Designing a Minibinder Against a HicA Family Toxin

The target is a bacterial toxin of the HicA family, the toxin half of a type II toxin-antitoxin system. The binder is an 83-residue minibinder. Structures and outcomes here are all computed; nothing has been measured in a laboratory.

Target sequence: MAEGDTDLLELMRRTRRGWGQSDFDRLYRSFGFREITRPRAPHRVYVHPEFTELRATVGWHRALAKGYATTAVRLIDTLLSRQAEQEREEEKGDST
Starting binder sequence: GNYNYEEVELSDERSVTLINEIQELDFKIGYAEENADDPKMAKLLKAYQKLLKKIDKLLNKGDKGEANLKKFEKYKKIFEALQ

Predicted starting complex, target first:
Amino acid sequence: MAEGDTDLLELMRRTRRGWGQSDFDRLYRSFGFREITRPRAPHRVYVHPEFTELRATVGWHRALAKGYATTAVRLIDTLLSRQAEQEREEEKGDST
Amino acid sequence: GNYNYEEVELSDERSVTLINEIQELDFKIGYAEENADDPKMAKLLKAYQKLLKKIDKLLNKGDKGEANLKKFEKYKKIFEALQ
């Protein structure tokens, strides 16, 4: 099971400002998201290949609004919860 | 006493709302671009792009105060009308 950049995630949880596009790119890719940005789109778009309802949007400005960090934290917490639930279901099926 | 009550920043939840709207508009722009031969889609594309620029500008200025609340509510109504 590949682990994401939990140090960066924790930093964003505690401090919501001061992040740039490259920080979110590193964060999302470290948790397995893939970039699916349309050509000429002003915002970058990421989707998780396993949990495709998890979709992220990142602005193009050098200093991004704090909502981007809040959104990222919430989205990755959701991913981790889904992965934990999936693991529990697999363990339950094995112990029949 | 020593009450560590963090100020609830309405601007943080508004920031998240604007980002969600940007995400929805980005999806609709992509669809409209692929169907731009249809004059109705070409018109919608222009409306989506115009709103996206306004929302992005509001989001990234980080403005506070009553004028920004009016813009937030105005753009939210336009976003809902375009759904």

The site on the target combines helix residues (K66, G67, Y68, T70, T71, R74), strand residues (V45, Y46, V47, R55, A56, T57) and loop residues (R16, R17, R38, P42, H43, H61, L64, A65). It is rich in positive charge, with nonpolar and aromatic patches between the charges. The starting binder meets it with two helices. On helix 1, D12, E13, D26 and E33 face target K66/T70, R74, R38/R55 and R38, while I19 packs on target G67 and Y68. On helix 2, L52, D56, L59 and N60 cover target H43, A65, Y68 and H61.

Each step makes its replacements together on the running best, which at first is the starting design. A step that improves the prediction becomes the new running best; otherwise its replacements are dropped.

1. The replacements are Q23L and D26Y on helix 1, and D56Y and N60L on helix 2. Binding to the target is what is examined for this variant, and the predicted result is a large loss relative to the running best, which stays. Before the change, binder Q23 packs on target R55 and T57 and hydrogen-bonds to T57; D26 forms salt bridges with R38 and R55; D56 and N60 hydrogen-bond to H43 and H61. Afterwards the model finds no placement it trusts, so no new contacts can be read. One likely factor is that tyrosine at 26 gives up a negative charge facing two arginines.

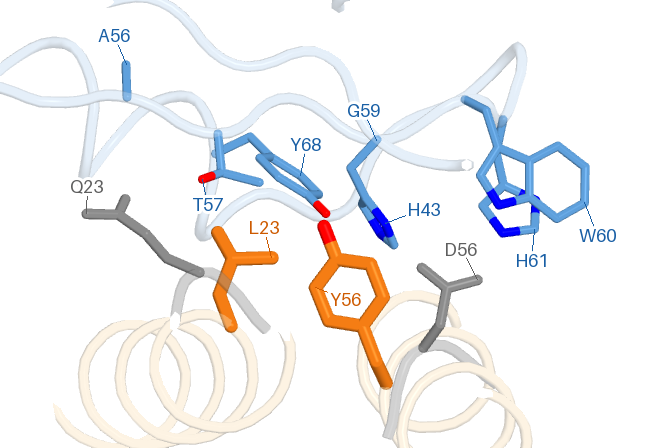
Close-up of Q23L and D56Y laid onto the earlier design's pose, with old side chains gray, new ones orange, and target residues, including H43, A56, T57, H61 and Y68, blue. Each close-up shows one of several predicted models, with close polar atoms joined by dashes; the description keeps to bonds found in a majority of the models.

2. The replacements are D12A, near the start of helix 1, and D56Q on helix 2. With them in place, the target is predicted to be engaged far worse than by the running best, which is kept. Binder D12 had packed on target K66 and hydrogen-bonded to T70, and D56 had touched and hydrogen-bonded to H43. The variant yields no reliable pose. Alanine has neither charge nor polar group to offer K66 and T70, which plausibly hurts, though the share due to D56Q is unknown.

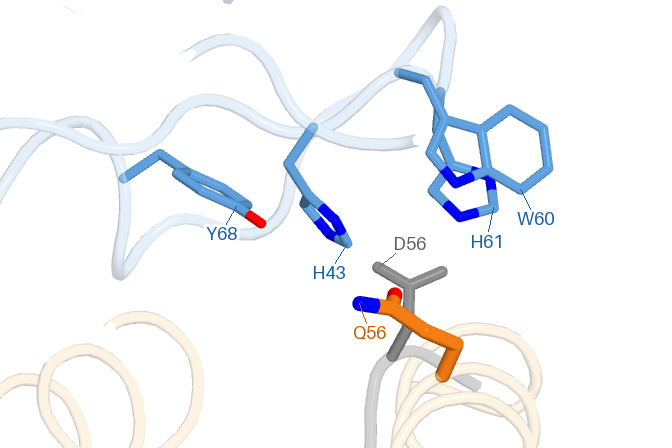
Close-up of D56Q laid onto the earlier design's pose, with target H43, W60, H61 and Y68.

3. The replacements are F27M on helix 1 and N60D on helix 2. Owing to this pair, the modelled complex weakens greatly, and the running best stands. Binder F27 packs on target R55, and N60 packs on and hydrogen-bonds to H61; with both replaced, the prediction no longer commits to a binding mode. Methionine is nonpolar like phenylalanine but lacks the aromatic ring that can stack against an arginine, a possible part of the loss.

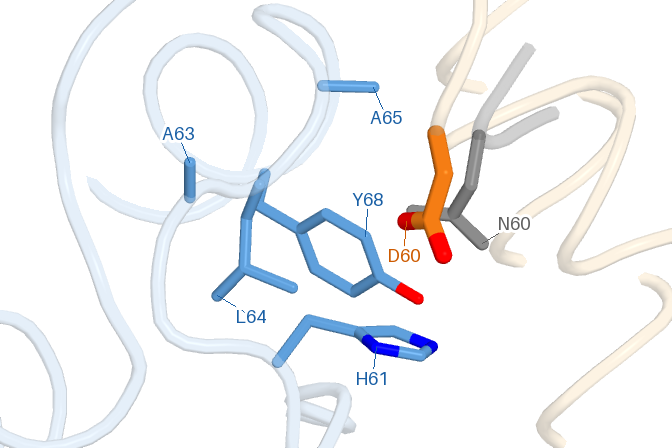
Close-up of N60D, with target H61, A63, L64, A65 and Y68.

4. The replacements are R14Q on helix 1 and N60H on helix 2. Given these, the model would expect binding that is improved, and both are carried forward. Residue 14 has no lasting contact with the target before or after. At 60, asparagine's contacts with target H61 give way to histidine packing on H61, L64 and A65, with a hydrogen bond to the backbone of A65. Binder L10 also gains a backbone hydrogen bond to K66, while D56 loses its contacts with H43. Histidine's larger ring, both aromatic and polar, probably explains the wider contact at 60.

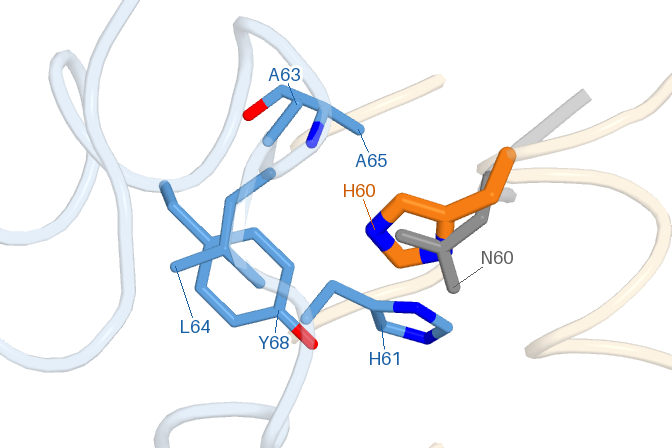
Close-up of N60H, with target H61, A63, L64, A65 and Y68.

5. The replacements are L10M, in the loop before helix 1, and D26S on helix 1. Binding to the target is again examined, and the predicted result is a large loss relative to the running best, which remains. L10's backbone hydrogen bond to target K66 disappears. D26 had a salt bridge with R38; S26 only grazes P42. Binder E33 loses its salt bridge with R38 too, and D12 trades its hydrogen bond to T70 for a salt bridge with K66. Serine carries no charge, so it cannot replace the salt bridge at 26.

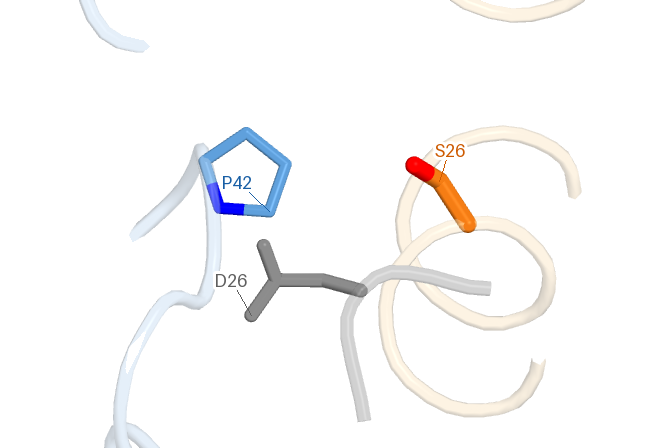
Close-up of D26S, with the old binder laid onto the new pose and target P42 shown.

6. The replacements are E9K and L10F in the loop, F27Y on helix 1 and L59N on helix 2. With all four in place, the target is predicted to be engaged worse than by the running best, which is retained. E9's salt bridge with target R17 is lost, while F10 keeps the backbone hydrogen bond to K66. Y27 now has only a light contact with R55, and N59 a light one with A65 and Y68, where L59 had packed firmly. D12 gains a salt bridge with K66 and D56 regains H43, but H60 loses L64 and the backbone of A65. A polar asparagine is probably a poor substitute for leucine in this nonpolar contact.

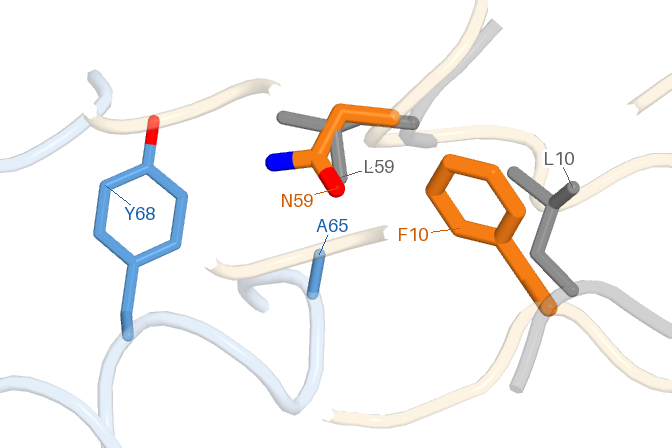
Close-up of L59N and L10F, with target A65 and Y68.

7. The replacements are E33R on helix 1 and D56V on helix 2. Owing to them, the complex is predicted to weaken greatly, and neither is kept. In the running best, binder E33 forms a salt bridge with target R38, and D56 hydrogen-bonds to H61. The variant gives no dependable pose. Arginine at 33 would set like charge against R38, a likely contributor; valine also removes the polar group at 56.

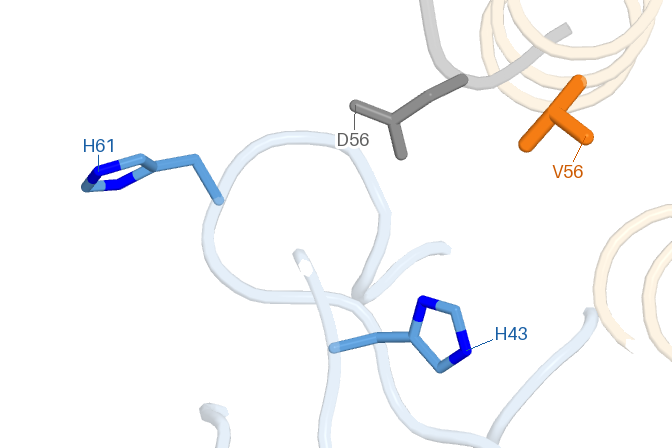
Close-up of D56V, with target H43 and H61.

8. The replacements are Q23S on helix 1 and L59F on helix 2. Given this pair, the model would expect binding that is much diminished, so the running best is unchanged. Q23 had packed on target R55 and T57 and hydrogen-bonded to both. S23 keeps hydrogen bonds to T57 but loses the packing, probably because its side chain is so short. F59 still packs on Y68 but no longer on A65. Binder L10, D12 and S15 lose their hydrogen bonds to K66, T70 and the backbone of G67, despite small packing gains by I19, I22 and D26.

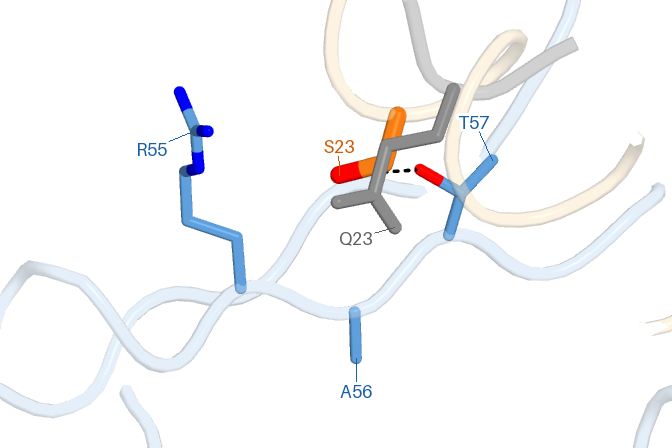
Close-up of Q23S, with target R55, A56 and T57.

9. The replacements, both on helix 1, are E13M and G30R. Binding to the target is examined once more, and the predicted result is a loss relative to the running best, which stays. E13's salt bridge with target R74 shrinks to a slight touch from M13. R30 packs on R38, where glycine made only light contact, but it brings positive charge to positive charge, a plausible cost. On helix 2, L52 loses P42 and H43.

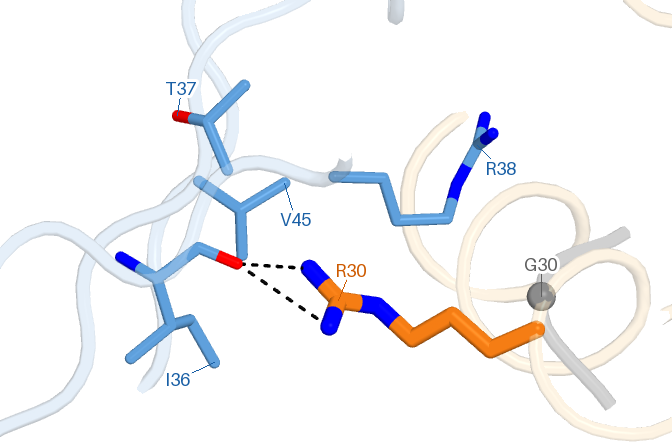
Close-up of G30R, with target I36, T37, R38 and V45.

10. The replacements are S11M, in the loop, and S15H, on the first turns of helix 1. With these in place, the target is predicted to be engaged far worse than by the running best, which is kept. S11 had only brushed target K66, but S15 had hydrogen-bonded to the backbone of G67. Neither new side chain holds a lasting contact, and the whole pose shifts, costing E9's salt bridge with R17 and L10's hydrogen bond to K66. Histidine is much bulkier than serine and may not fit there.

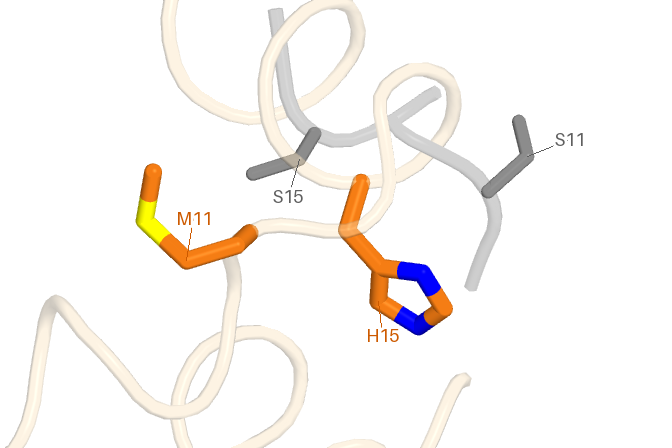
Close-up of S15H and S11M, with the old binder laid onto the new pose and no target residue close enough to be drawn.

11. The replacements are D12E and I29F on helix 1, and L59I and H60E on helix 2. Owing to this set, the modelled complex weakens, and the running best is retained. E12 keeps D12's salt bridge with target R16 and hydrogen bond to T70, and adds packing on both. F29 makes no steady contact. I59 only skims A65 and Y68, and E60 keeps H61 but loses L64 and A65. D26 exchanges its salt bridge with R38 for a hydrogen bond to H43. The thinner contact from helix 2 may outweigh what E12 adds.

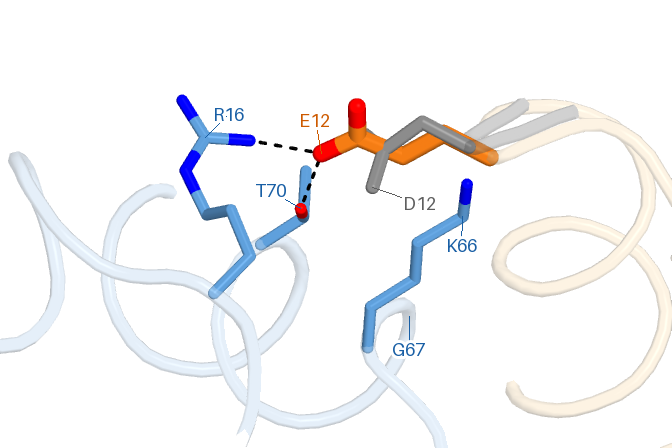
Close-up of D12E, with target R16, K66, G67 and T70.

12. The replacements, both on helix 1, are D12L and E33Q. Given these, the model would expect binding that is greatly diminished, and both are dropped. D12 had a salt bridge with target R16 and a hydrogen bond to T70; E33 had a salt bridge with R38. No credible pose emerges. The pair removes two negative charges that face arginines, which probably matters, though the two effects cannot be separated.

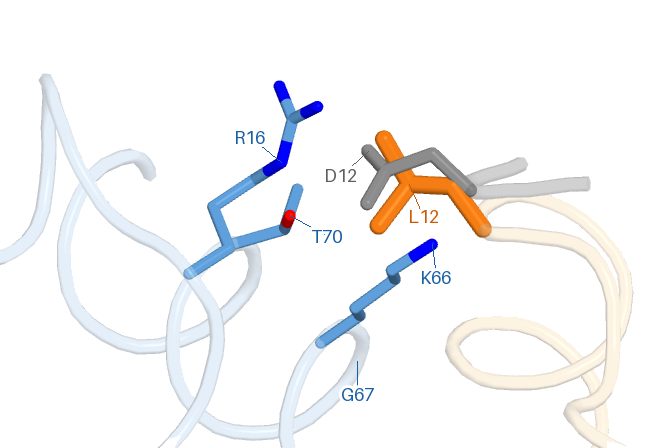
Close-up of D12L, with target R16, K66, G67 and T70.

13. The replacements are S11T in the loop and I19V, Q23I and G30M on helix 1. Binding to the target is examined, and the predicted result is a gain over the running best; all four are carried forward. T11 still only brushes target K66. V19 keeps G67 and Y68 and adds T71. I23 gives up Q23's hydrogen bonds and packs on A56. M30 packs on R38 and V45, where glycine, with no side chain, could offer little; that added nonpolar surface may help. Binder E24 gains a salt bridge with R55 and D12 one with K66, while D26 loses its salt bridge with R38.

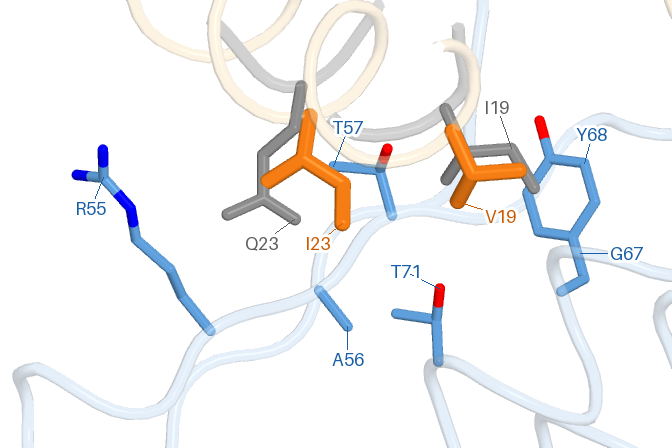
Close-up of Q23I and I19V, with target R55, A56, T57, G67, Y68 and T71.

14. The replacements are V16A on helix 1 and E66K in a binder loop. With both in place, the target is predicted to be engaged better than by the running best, and they are carried forward. A16 packs on target T70 just as V16 did, and binder residue 66 has no steady contact either way. The gains lie elsewhere: N20 hydrogen-bonds to T71, I23 adds T57, and L59 packs on Y68. D56 loses H61, and H60 loses L64 and the backbone of A65. The smaller alanine may let its neighbors settle closer, but the contacts do not prove it.

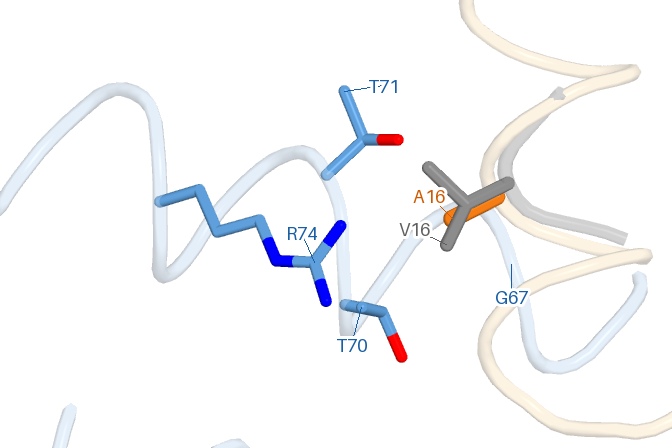
Close-up of V16A, with target G67, T70, T71 and R74.

15. The replacements are A16V, D26T and M30G on helix 1, and H60N on helix 2. Owing to these, the complex is predicted to weaken, and the running best stays. V16 still packs on target T70, but N20 loses its hydrogen bond to T71. D26 had packed on and hydrogen-bonded to H43 and T57; T26 only packs on T57. G30 barely meets R38 and loses V45, as expected of a residue without a side chain. N60 keeps just a faint contact with H61.

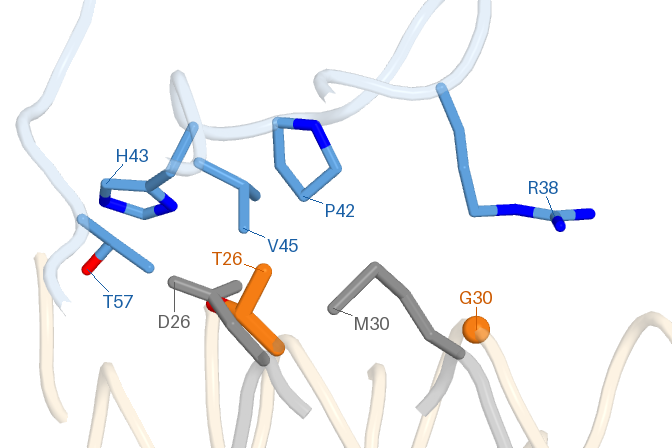
Close-up of D26T and M30G, with target R38, P42, H43, V45 and T57.

16. The replacements are D12E on helix 1, and L52K, L59F and D63I on helix 2. Given this set, the model would expect binding that is much diminished, so none is kept. E12 leaves target K66, where D12 had a salt bridge, for R16 and T70. K52 keeps H43 but loses P42, and F59 packs on A65 and Y68 as L59 did. D63 had bonded to R17 through its backbone and to the backbone of K66 through its side chain; I63 holds neither. Isoleucine has no polar side-chain group to replace the second bond, a probable part of the loss.

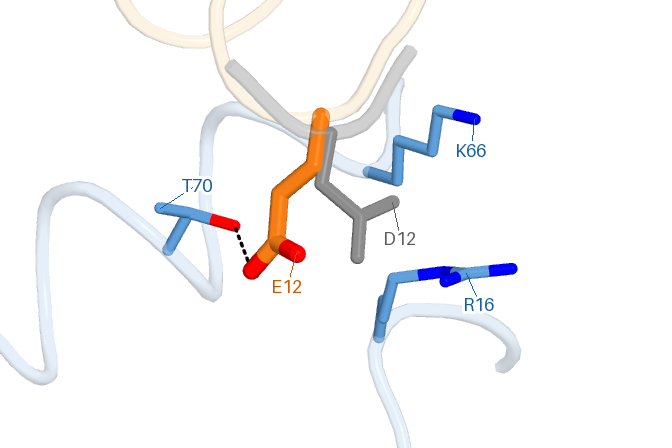
Close-up of D12E, with target R16, K66 and T70.

17. The replacements are E34G on helix 1 and L52M on helix 2. Binding to the target is examined, and the predicted result is near parity with the running best, which is kept. E34's salt bridge with target R38 vanishes, while M52 packs on P42 and H43 just as L52 did. Methionine and leucine are both nonpolar and similar in size, which fits the unchanged contact; the loss at 34 appears to be tolerated.

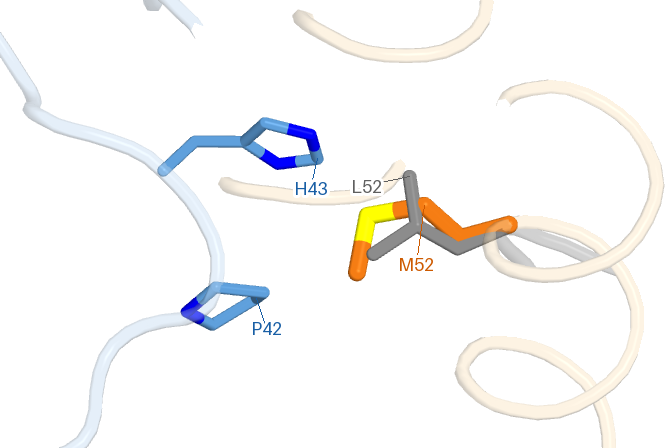
Close-up of L52M, with target P42 and H43.

18. The replacements are D26F on helix 1 and D56Y on helix 2. With these in place, the target is predicted to be engaged far worse than by the running best, which remains. D26 had packed on and hydrogen-bonded to target H43 and T57, while D56 had only lightly touched H43 and Y68. The model offers no pose worth interpreting. Phenylalanine cannot make D26's side-chain hydrogen bonds, a likely factor.

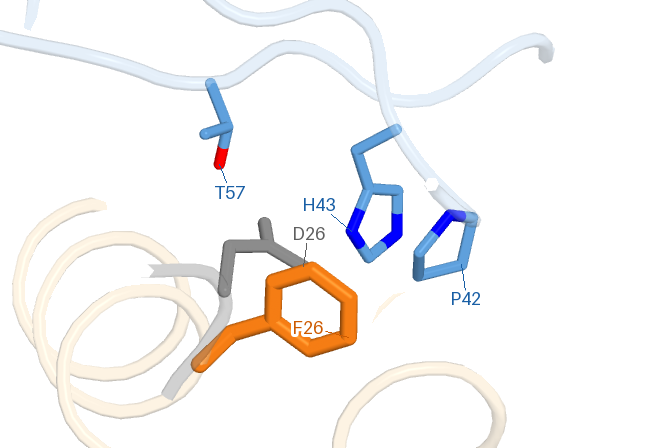
Close-up of D26F laid onto the earlier design's pose, with target P42, H43 and T57.

19. The replacements are V19I, I23D and M30G on helix 1, and M41N on helix 2. Owing to this set, the modelled complex weakens greatly, and the running best stands. I19 keeps V19's contacts with target G67, Y68 and T71, and residue 41 touches nothing steadily either way. D23 gains a salt bridge with R55 and a hydrogen bond to T57 but gives up packing on A56. G30 loses V45, and S15 loses K66 and G67. A charged side chain is probably a poor match for the nonpolar A56, even with R55 nearby.

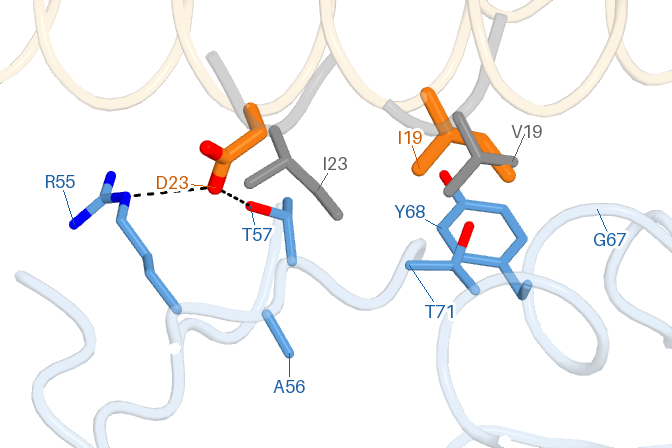
Close-up of V19I and I23D, with target R55, A56, T57, G67, Y68 and T71.

The overall best is the design from step 14, predicted to be far better than the start. It carries R14Q, N60H, S11T, I19V, Q23I, G30M, V16A and E66K.

Final binder sequence: GNYNYEEVELTDEQSATLVNEIIELDFKIMYAEENADDPKMAKLLKAYQKLLKKIDKLLHKGDKGKANLKKFEKYKKIFEALQ

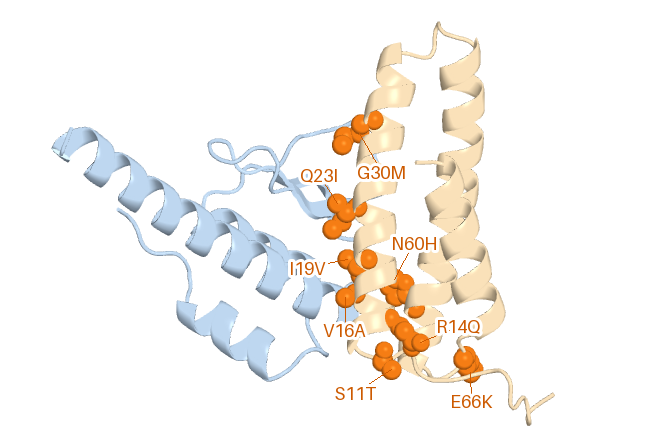
The whole final complex, with the target pale blue, the binder pale orange, and the side chains that differ from the start shown as orange spheres.

What does this target want from a binder? Every step combined replacements, so these lessons are tendencies, not isolated effects.

First, the predictions favor negative charge on helix 1 facing the target's basic residues. Binder D12 serves K66, E13 serves R74, E24 serves R55, and E33 serves R38. Alanine, leucine and glutamate at 12 all appear in losing sets, so aspartate looks the safest choice. Position 34 seems more forgiving. Aspartate is also favored at 26, where serine, threonine, tyrosine and phenylalanine all sit in losing sets.

Second, they favor nonpolar side chains between those charges: valine at 19, isoleucine at 23, phenylalanine at 27 and methionine at 30 on helix 1, with leucine at 59 on helix 2. Position 52 accepts leucine or methionine. At 16, small alanine looks better than valine.

Third, a few polar contacts deserve protection: S15 with the backbone of G67, and D63 with R17 and K66. Histidine at 60 arrives with a gain, though its contacts later thin out. Aspartate at 56 is best left alone, although its own contacts are too changeable to say why.

What to avoid is positive charge near R38 or R17, bulk at 15, and polar or charged replacements at 23 and 59.